# Notebook: a nanobody against a DUF3022 domain-containing protein

The target was a DUF3022 domain-containing protein from Xanthomonadaceae; the sequence used may be a single domain of it.

Target sequence: MAQLANIGSAYQEALKALGEQVARAYREECSEFTVAAGLIQGNTLIAITVTFNHTGAECWVPLDLGGQPWTDERRCQIEDDARRILGARLLVEHEVAALVATRMEEVLNGYR

The binder was a nanobody, a single antibody domain that makes most of its contacts through three loops, CDR1 to CDR3. Residues are numbered sequentially along each chain shown.

Starting design: EVQLVESGGGLVQAGGSLRLSCVASGITLSNNRLAWYRQPPGNERDWVATILESLTNYADSVKGRFTVSRDNAKNTLYLQMNSLEPEDTATYYCWDKDNKIWGQGTLVTVSS

Backbone model:
Amino acid sequence: MAQLANIGSAYQEALKALGEQVARAYREECSEFTVAAGLIQGNTLIAITVTFNHTGAECWVPLDLGGQPWTDERRCQIEDDARRILGARLLVEHEVAALVATRMEEVLNGYR
Amino acid sequence: EVQLVESGGGLVQAGGSLRLSCVASGITLSNNRLAWYRQPPGNERDWVATILESLTNYADSVKGRFTVSRDNAKNTLYLQMNSLEPEDTATYYCWDKDNKIWGQGTLVTVSS
């Protein structure tokens, strides 16, 4: 219970951090991207990566495996979760950017 | 004196296979972030695949057909290309992301 809760918190923080990186990079990349998860550092860490399909630019975060087995099911679940959270994050980022742009135009036009 | 040298390109019929090699000298490829890129005639370089230890990631256009791998004993990066299509025609480059070194490229031509 504590181990699972602990892993869950770190997992959510990792996905949030990945979302922040991707949101920043997407402004310049403006392209489709591919999500992949796999083991690194002698099979002790999970890397959750986003690669922009045109340039190959990468965003990624580590996640401690925490003594849990690495399985195809776990890999697929992590990749699906990342895609879902990144999709939601980029949708929000797009809406916020559009709102900010409209607000800036209103402010500047208000001074005219 | 550091260089990456690609080989294995050539003319192949659609549906065929090729295996590209990228041999490094002056550096060790183990544990480096390595990638394949391709540049179709008259176009920009596009990302194809990345490998870091056991983590691999592929552009959607090649997923399921191409496999990236590494042989650390031979200091060599490979790209196995199956089910080749005319749109795979390009000069293929290997890239060591950590040392920021490009290979010279090897031309792959897929005829219909």
């Amino acid at each position: 219970m504590a181990q699972l809760a602990n892993i869950g918190s770190a997992y959510q923080e990792a996905l949030k951090a990945l979302g922040e990186q991707v949101a920043r990079a997407y402004r310049e990349e403006c392209s489709e991207f591919t999500v992949a998860a796999g083991l690194i550092q002698g099979n002790t860490l999970i890397a959750i990566t986003v690669t922009f399909n045109h340039t190959g630019a990468e965003c990624w975060v580590p996640l401690d495996l925490g003594g849990q087995p690495w399985t195809d099911e776990r890999r697929c679940q992590i990749e699906d979760d990342a895609r879902r959270i990144l999709g939601a994050r980029l949708l929000v980022e797009h809406e916020v950017a559009a709102l900010v742009a409209t607000r800036m135009e209103e402010v500047l036009n208000g001074y005219r | 004196e550091v260089q990456l040298v690609e080989s294995g390109g050539g003319l192949v019929q659609a549906g065929g296979s090729l295996r590209l090699s990228c041999v490094a000298s002056g550096i060790t490829l183990s544990n480096n972030r390595l990638a394949w890129y391709r540049q179709p005639p008259g176009n920009e370089r596009d990302w194809v695949a990345t490998i870091l230890e056991s983590l691999t990631n592929y552009a959607d256009s090649v997923k399921g057909r191409f496999t990236v791998s590494r042989d650390n004993a031979k200091n060599t990066l490979y790209l196995q290309m199956n089910s080749l299509e005319p749109e795979d025609t390009a000069t293929y480059y290997c890239w060591d992301k950590d040392n920021k070194i490009w290979g010279q490229g090897t031309l792959v031509t897929v005829s219909s």

None of what follows has been tested at the bench: the structures and the outcomes alike are computed predictions.

In the starting model, the binder lay across strands of the target and the loops joining them. Its CDR2 did much of the work. Leu52 packed on target Ile40, and Glu53 packed there too while its side chain hydrogen-bonded to the backbone of target Gln41 and Gly42. Ser54 hydrogen-bonded to the backbone of target Leu39, Leu55 sat against target Ala37, Gly38, Ala47 and Thr49, and Asn57 bonded to target Thr34 and Thr51. Arg33 in CDR1 and Lys97 in CDR3 both formed salt bridges with target Glu58. From the framework, Tyr37, Asp46 and Trp47 held the target's 51–56 stretch, while Asp60 lay close to target Glu32, a like charge.

Each candidate below was made from the working design, meaning the best one so far, and was compared with it.

## 1. Arg33Tyr/Ser54Asp

In the working design, Arg33 formed a salt bridge with target Glu58, and the Ser54 side chain hydrogen-bonded to the backbone of target Leu39. The binder with Arg33Tyr/Ser54Asp was predicted to be a weaker hit than the working design, which stayed unchanged. The model did not place either new side chain reliably. One likely factor is that tyrosine is neutral and cannot replace arginine's charge opposite Glu58, though the pair was never separated here.

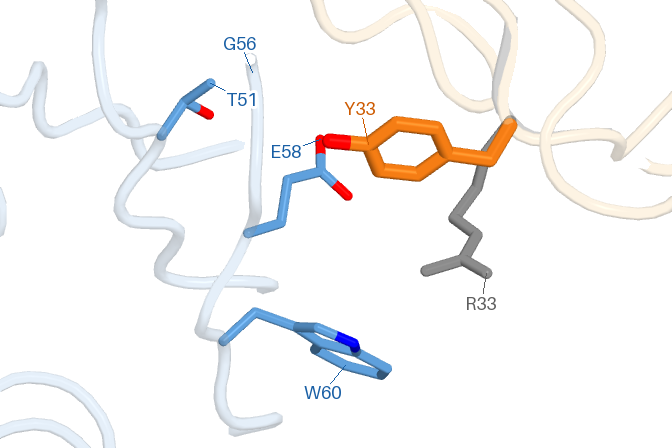
Arg33Tyr laid onto the earlier pose, near target Thr51, Gly56, Glu58 and Trp60; old side chain gray, new one orange, target residues blue. Each close-up shows one of several predicted models, with close polar atoms joined by dashes; only those that persist from model to model count as bonds in the text.

## 2. Glu53Asn

Glu53, in CDR2, packed on target Ile40 and hydrogen-bonded through its side chain to the backbone of target Gln41 and Gly42. When Asn53 was put into the binder, predicted affinity for the target fell, and the change was dropped. The new residue's position was too uncertain to read contacts from. Asparagine is shorter than glutamate and carries no charge, so it probably could not take over the same role.

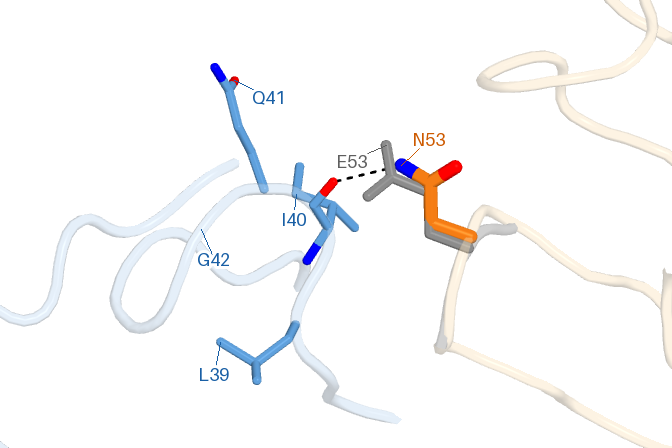
Glu53Asn beside target Leu39, Ile40, Gln41 and Gly42.

## 3. Ser54Trp/Leu55Trp

These neighbours lay at the centre of CDR2. Ser54 bonded to the backbone of target Leu39, and Leu55 packed on target Ala37, Gly38, Ala47 and Thr49. The modelled complex suggested that Ser54Trp/Leu55Trp, versus the working design, loosened binding to the target. Neither change was kept, and neither tryptophan was placed with confidence. Two such bulky side chains were probably hard to fit against small residues like Ala37 and Gly38; which one cost more is unknown.

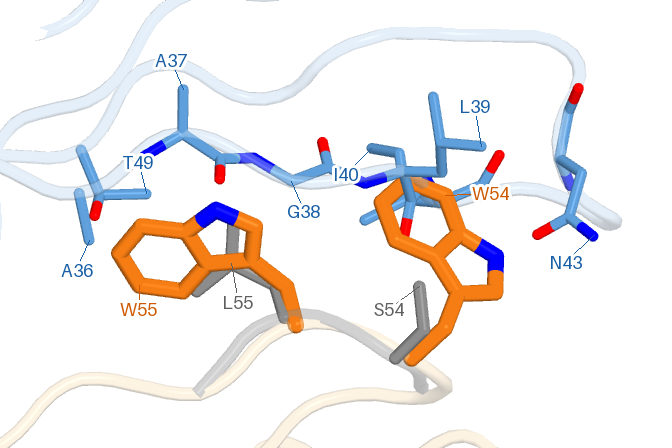
Ser54Trp and Leu55Trp laid onto the earlier pose, around target Ala36, Ala37, Gly38, Leu39, Ile40, Asn43 and Thr49.

## 4. Arg33Lys/Lys97Ser

Arg33 and Lys97 approached the target from different loops but met the same residue, each in a salt bridge with Glu58. Relative to the working design, Arg33Lys/Lys97Ser made the binder a poorer predicted binder of the target, so both original residues remained. The model gave no dependable view of the new contacts. Lys33 kept its positive charge while Ser97 had none, so weaker charge pairing with Glu58 is a reasonable guess, but the test did not isolate either change.

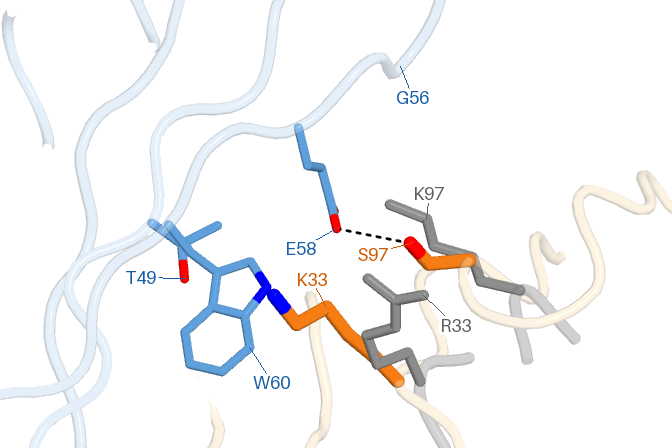
Arg33Lys and Lys97Ser near target Thr49, Gly56, Glu58 and Trp60.

## 5. Ser54Val/Tyr58His

Ser54 was hydrogen-bonded to the backbone of target Leu39, while Tyr58, further along CDR2, made only slight contact with target Thr34. The effect of Ser54Val/Tyr58His on predicted binding, judged against the working design, was a reduction, and the candidate was set aside. Both replacements were left without a trustworthy position. Valine is close to serine in size but has no hydroxyl, so the bond to Leu39 could not have been kept by its side chain. Any part played by His58 remains open.

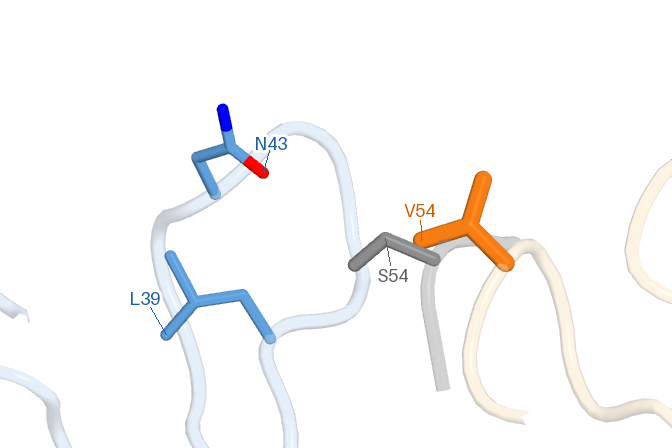
Ser54Val beside target Leu39 and Asn43.

## 6. Ser54Pro

Here the serine that bonded to the backbone of target Leu39 was changed alone. With Ser54Pro, the predicted affinity of the binder for the target fell, and Ser54 stayed in the working design. The model was unsure where the proline would sit. Like valine, proline lacks a hydroxyl, and losing that polar group is the simplest explanation.

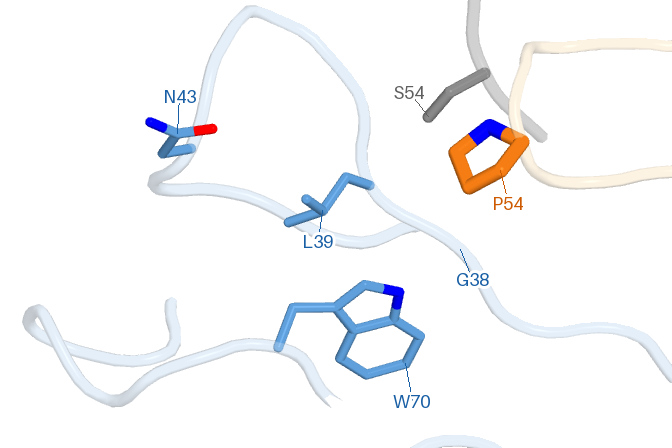
Ser54Pro near target Gly38, Leu39, Asn43 and Trp70.

## 7. Glu53Pro/Ala59Asp

Glu53 packed on target Ile40 and bonded to the backbone of target Gln41 and Gly42. Ala59, near the end of CDR2, just grazed target Thr34. The binder with Glu53Pro/Ala59Asp was predicted to be a weaker hit than the working design, and neither change was carried forward. No new contacts could be assigned with confidence. Proline has no acidic group to replace glutamate's, which may account for part of the loss; the share due to Asp59 cannot be told.

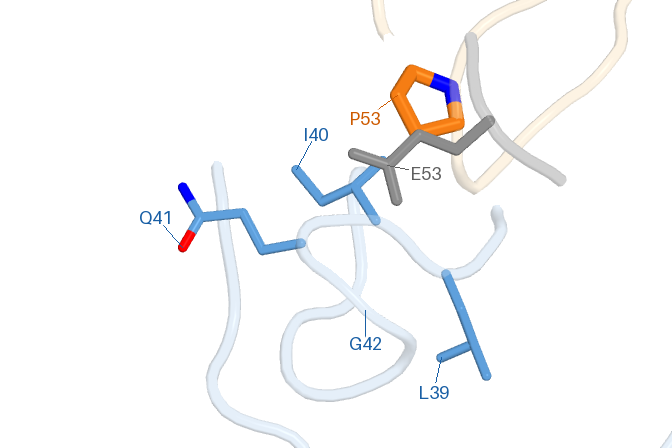
Glu53Pro laid onto the earlier pose, beside target Leu39, Ile40, Gln41 and Gly42.

## 8. Leu52Arg

Leu52, at the start of the CDR2 contact surface, packed on target Ile40. When Arg52 was put into the binder, predicted affinity for the target rose by a large margin, and Arg52 became part of the working design. In the model it kept the contact with Ile40 and added one with target Trp60. Arginine is longer than leucine, and its positive charge can sit favourably beside an aromatic ring, so the added reach to Trp60 is the likely source of the gain.

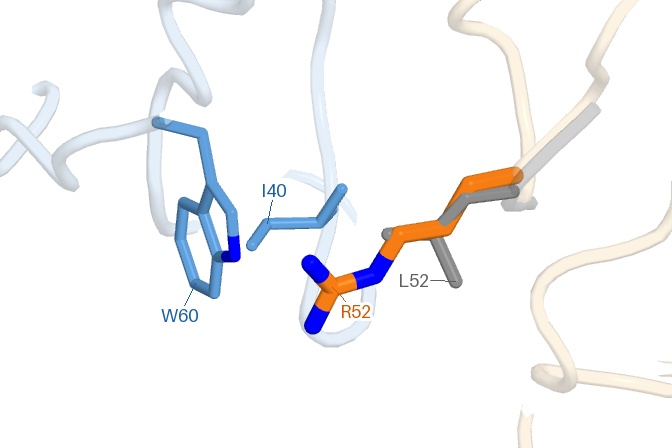
Leu52Arg beside target Ile40 and Trp60.

## 9. Thr50Asp/Arg52Asn

Thr50 made slight contact with target Glu58, while Arg52 packed on target Ile40 and Trp60. The modelled complex suggested that Thr50Asp/Arg52Asn, versus the working design, loosened binding to the target severely. Both changes were discarded, and neither new residue had a reliable pose. Asparagine is shorter than arginine and uncharged, so it was poorly equipped to span Ile40 and Trp60. Asp50 may have added repulsion near Glu58, and the two effects cannot be divided.

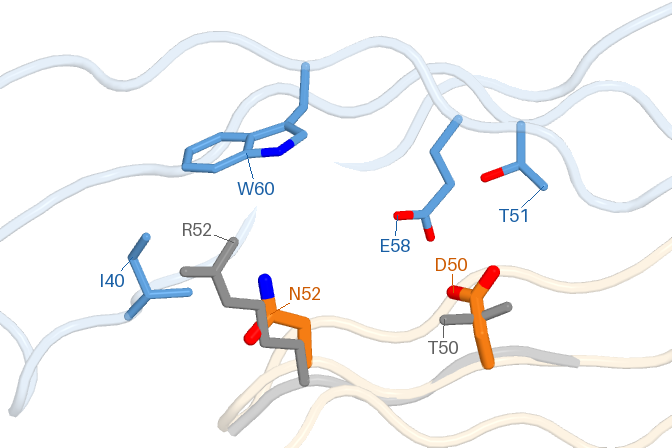
Thr50Asp and Arg52Asn laid onto the earlier pose, near target Ile40, Thr51, Glu58 and Trp60.

## 10. Asn57Arg/Tyr58Leu

Asn57 packed on target Thr34 and Ala36, and its hydrogen bonds ran to the backbone of Thr34 and to Thr51. Tyr58 touched Thr34 only lightly. Relative to the working design, Asn57Arg/Tyr58Leu made the binder a far poorer predicted binder of the target, and the old pair was retained. The new contacts could not be resolved. Arginine is much larger than asparagine and charged, which may have suited this spot badly, though Leu58 could also have contributed.

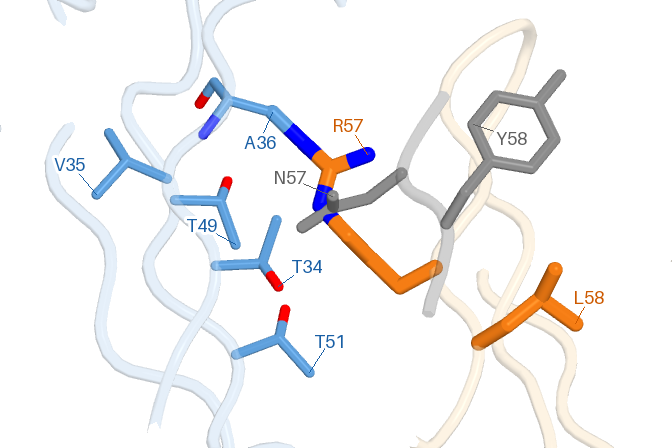
Asn57Arg and Tyr58Leu around target Thr34, Val35, Ala36, Thr49 and Thr51.

## 11. Ser54Thr/Asn57Ser

Ser54 bonded to the backbone of target Leu39, and Asn57 still had its packing and hydrogen bonds around target Thr34, Ala36 and Thr51. The effect of Ser54Thr/Asn57Ser on predicted binding, judged against the working design, was an improvement, and both changes were carried forward. Thr54 preserved the bond to Leu39. Ser57, however, made only light contact with Ala36 and Thr51, so the listed contacts do not explain the gain, nor do they show which change brought it.

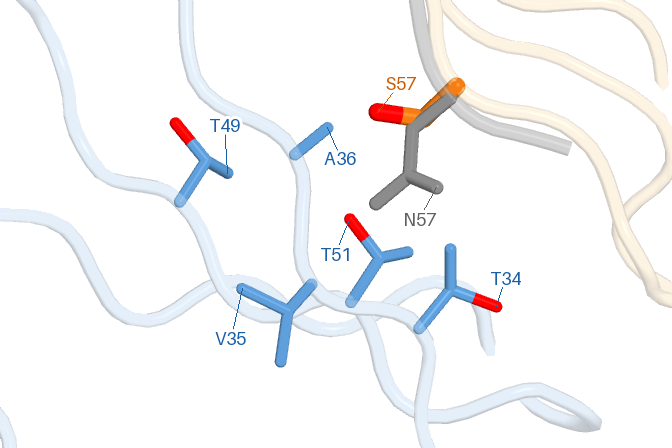
Asn57Ser near target Thr34, Val35, Ala36, Thr49 and Thr51.

## 12. Ser57Val/Lys97Ile

Ser57 rested lightly against target Ala36 and Thr51, and Lys97 held its salt bridge with target Glu58. With Ser57Val/Lys97Ile, the predicted affinity of the binder for the target fell sharply, and neither change was kept. Val57 did pack on Thr34 and Ala36, but Ile97 found no lasting contact. Elsewhere, Leu55 lost its packing on target Ala47, and the backbone of Tyr58 lost a hydrogen bond to Thr34. Isoleucine's lack of charge opposite Glu58 probably mattered, though the pair was tested only together.

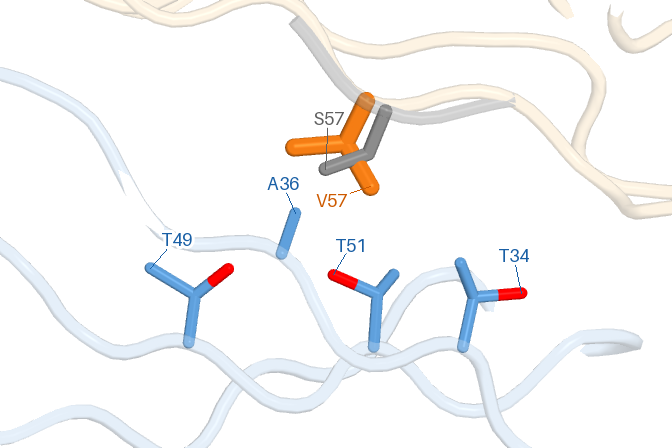
Ser57Val beside target Thr34, Ala36, Thr49 and Thr51.

## 13. Lys97Arg

Lys97, in CDR3, was again the residue changed, this time alone, with its salt bridge to target Glu58 as the contact at stake. The binder with Lys97Arg was predicted to be a comparable hit to the working design, which kept its lysine. Arg97 touched target Gly56 and Glu58 only slightly, without a clear salt bridge. Both residues are positively charged, and a general attraction to Glu58 may be enough here.

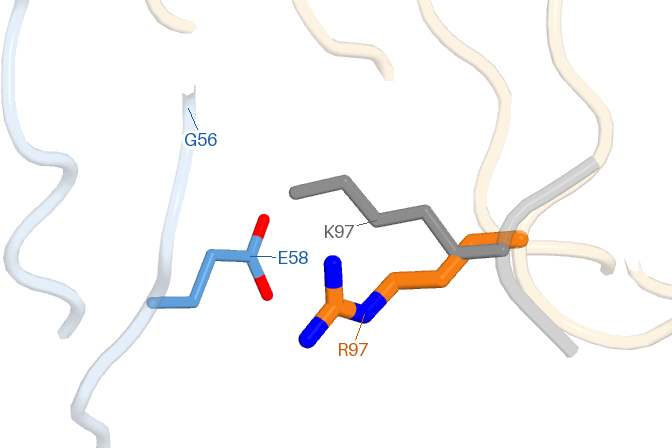
Lys97Arg beside target Gly56 and Glu58.

## 14. Arg33Pro/Leu55Lys

Arg33 formed its salt bridge with target Glu58, and Leu55 packed on target Ala37, Gly38 and Ala47. When Pro33 and Lys55 were put into the binder together, predicted affinity for the target fell by a large margin, and the working design stood. Neither side chain was modelled reliably. The candidate gave up a charge facing Glu58 and put another where a greasy side chain had met alanines; either could have hurt, and the result does not say which did.

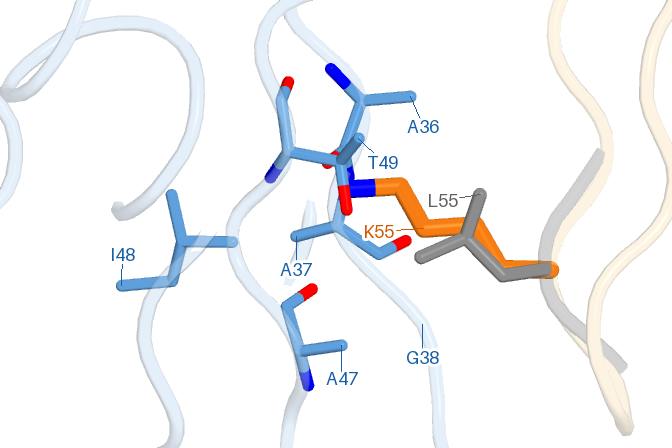
Leu55Lys laid onto the earlier pose, around target Ala36, Ala37, Gly38, Ala47, Ile48 and Thr49.

## 15. Thr54Ser/Ala59Ile

Thr54 bonded to the backbone of target Leu39, while Ala59 had no stable contact with the target. The modelled complex suggested that Thr54Ser/Ala59Ile, versus the working design, tightened binding to the target, and both changes were adopted. Ser54 kept the bond to Leu39, and Ile59 packed on target Asn53. The Tyr58 backbone bond to Thr34 was lost, as was the close approach of Asp60 to the like-charged Glu32. Isoleucine's greater size offers a plausible reason for the gain, but the changes were not separated.

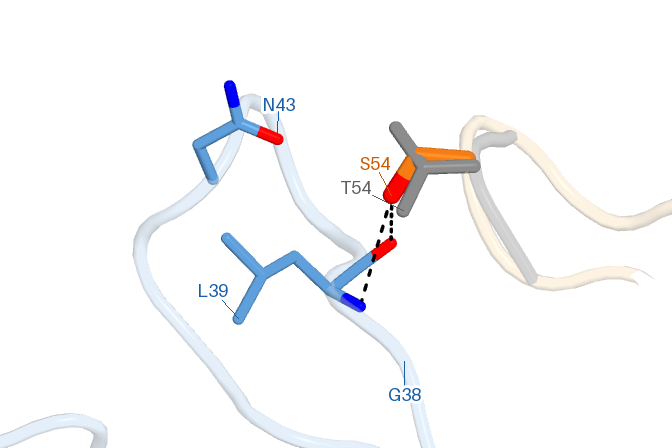
Thr54Ser near target Gly38, Leu39 and Asn43.

## 16. Glu53Ile/Leu55Val

Glu53 retained its packing on target Ile40 and its bonds to the backbone of Gln41 and Gly42, and Leu55 still packed on target Ala37, Gly38 and Ala47. Relative to the working design, Glu53Ile/Leu55Val made the binder a far poorer predicted binder of the target, so it was rejected. Where the new side chains would settle was unclear. Isoleucine cannot form glutamate's polar bonds, a likely part of the loss; valine's smaller size may have added to it.

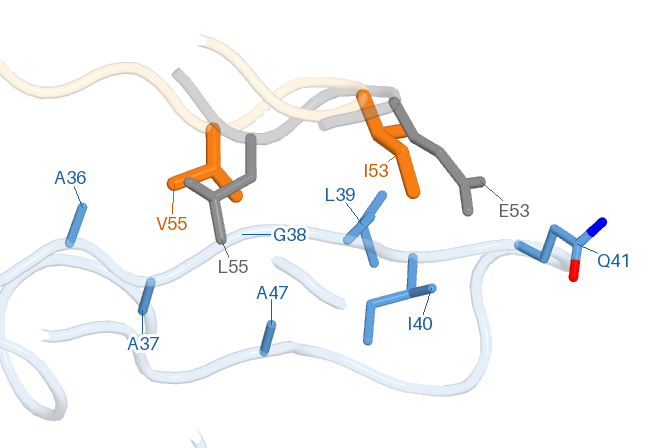
Glu53Ile and Leu55Val around target Ala36, Ala37, Gly38, Leu39, Ile40, Gln41 and Ala47.

## 17. Glu53Gln

This single change swapped glutamate for its neutral, similarly sized relative, at the position that packed on target Ile40 and bonded to the backbone of Gln41 and Gly42. The effect of Glu53Gln on predicted binding, judged against the working design, was a large reduction, and Glu53 was kept. Gln53 still packed on Ile40, but the bonds to Gln41 and Gly42 were gone. Arg52 also lost its contact with Ile40, and Leu55 its contact with Ala47. With size nearly matched, glutamate's negative charge appears to matter.

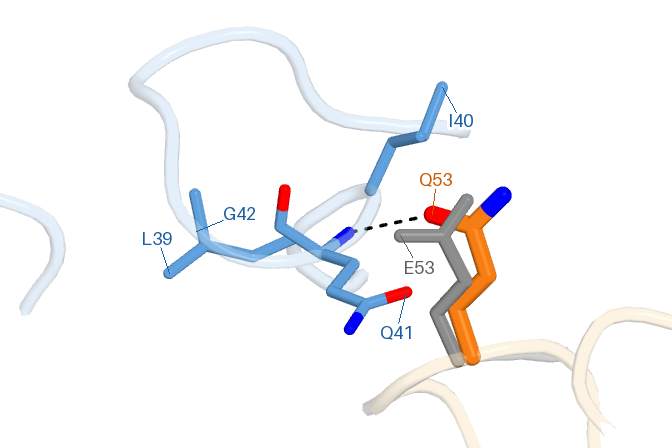
Glu53Gln beside target Leu39, Ile40, Gln41 and Gly42.

## 18. Arg52Leu/Ser54Asp

Arg52 packed on target Ile40 and Trp60, and the Ser54 side chain bonded to the backbone of Leu39. With Arg52Leu/Ser54Asp, the predicted affinity of the binder for the target fell, and both changes were dropped. Leu52 held on to Ile40 but not Trp60. Asp54 met Leu39 through a backbone-to-backbone bond instead. Leu55 gained packing on target Thr49, while Arg33 lost its salt bridge with Glu58. Leucine's shorter, uncharged side chain probably explains the lost Trp60 contact, but the overall decline belongs to the pair.

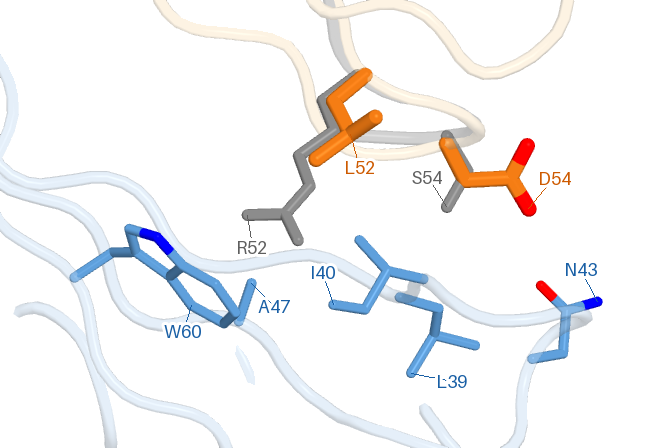
Arg52Leu and Ser54Asp near target Leu39, Ile40, Asn43, Ala47 and Trp60.

## 19. Glu53Asn

Asparagine at position 53 was tried again, now in the updated working design, where Glu53 made the same contacts with target Ile40, Gln41 and Gly42. The binder with Glu53Asn was predicted to be a much weaker hit than the working design, and Glu53 remained. The asparagine's placement was again uncertain. Its shorter, neutral side chain is still the likeliest reason; why the loss was larger than in the original background is not clear from the contacts.

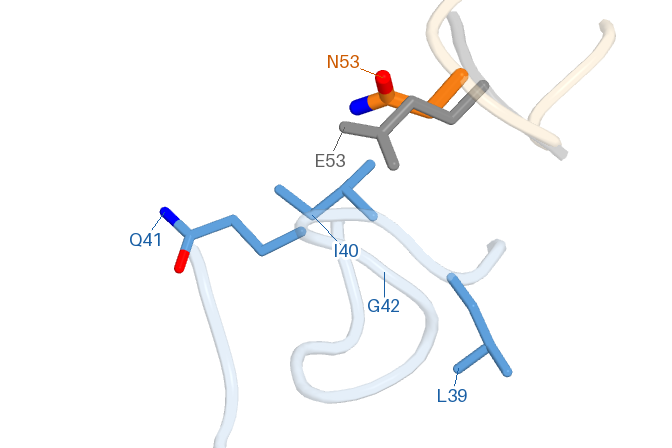
Glu53Asn laid onto the earlier pose, beside target Leu39, Ile40, Gln41 and Gly42.

## The final design

The best design overall was the one adopted with Thr54Ser/Ala59Ile. It differed from the start by Leu52Arg, Asn57Ser and Ala59Ile, with position 54 back to serine, and it was predicted to bind far better than the start.

Final design: EVQLVESGGGLVQAGGSLRLSCVASGITLSNNRLAWYRQPPGNERDWVATIRESLTSYIDSVKGRFTVSRDNAKNTLYLQMNSLEPEDTATYYCWDKDNKIWGQGTLVTVSS

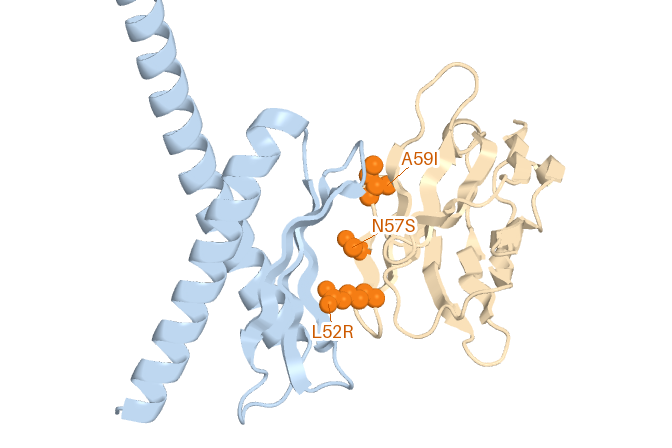
The whole final complex, target pale blue and binder pale orange, with the side chains that differ from the start as orange spheres.

## What this target wants from a binder

The predictions favor a CDR2 that lies along the target's strands with a different kind of side chain at each step. Position 52 wants a long, positively charged residue that reaches both Ile40 and Trp60; Leu52Arg, tested alone, gave the clearest gain. Position 53 wants glutamate. Asparagine and glutamine each failed alone, so neutral stand-ins are best avoided, even one of similar size.

Position 54 favors a small side chain with a hydroxyl, serine or threonine, to bond with the backbone of Leu39. Proline alone was worse, and valine, tryptophan and aspartate were worse in company. Position 55 seems to want leucine against Ala37, Gly38 and Ala47, although every alternative there was tested alongside another change. Serine at 57 and isoleucine at 59 came with gains, but neither was isolated; arginine and valine at 57 appeared only in losing pairs.

Around Glu58, the predictions favor positive charge. Lysine and arginine were equivalent at 97, while serine and isoleucine there came with losses. Arginine looks best at 33, again only from paired changes. Acidic residues near Glu58 are a sensible thing to avoid, though Thr50Asp was never tested alone. Tyr37, Asp46 and Trp47 also touch the target in the final model, but they were never varied, so their importance remains an open question.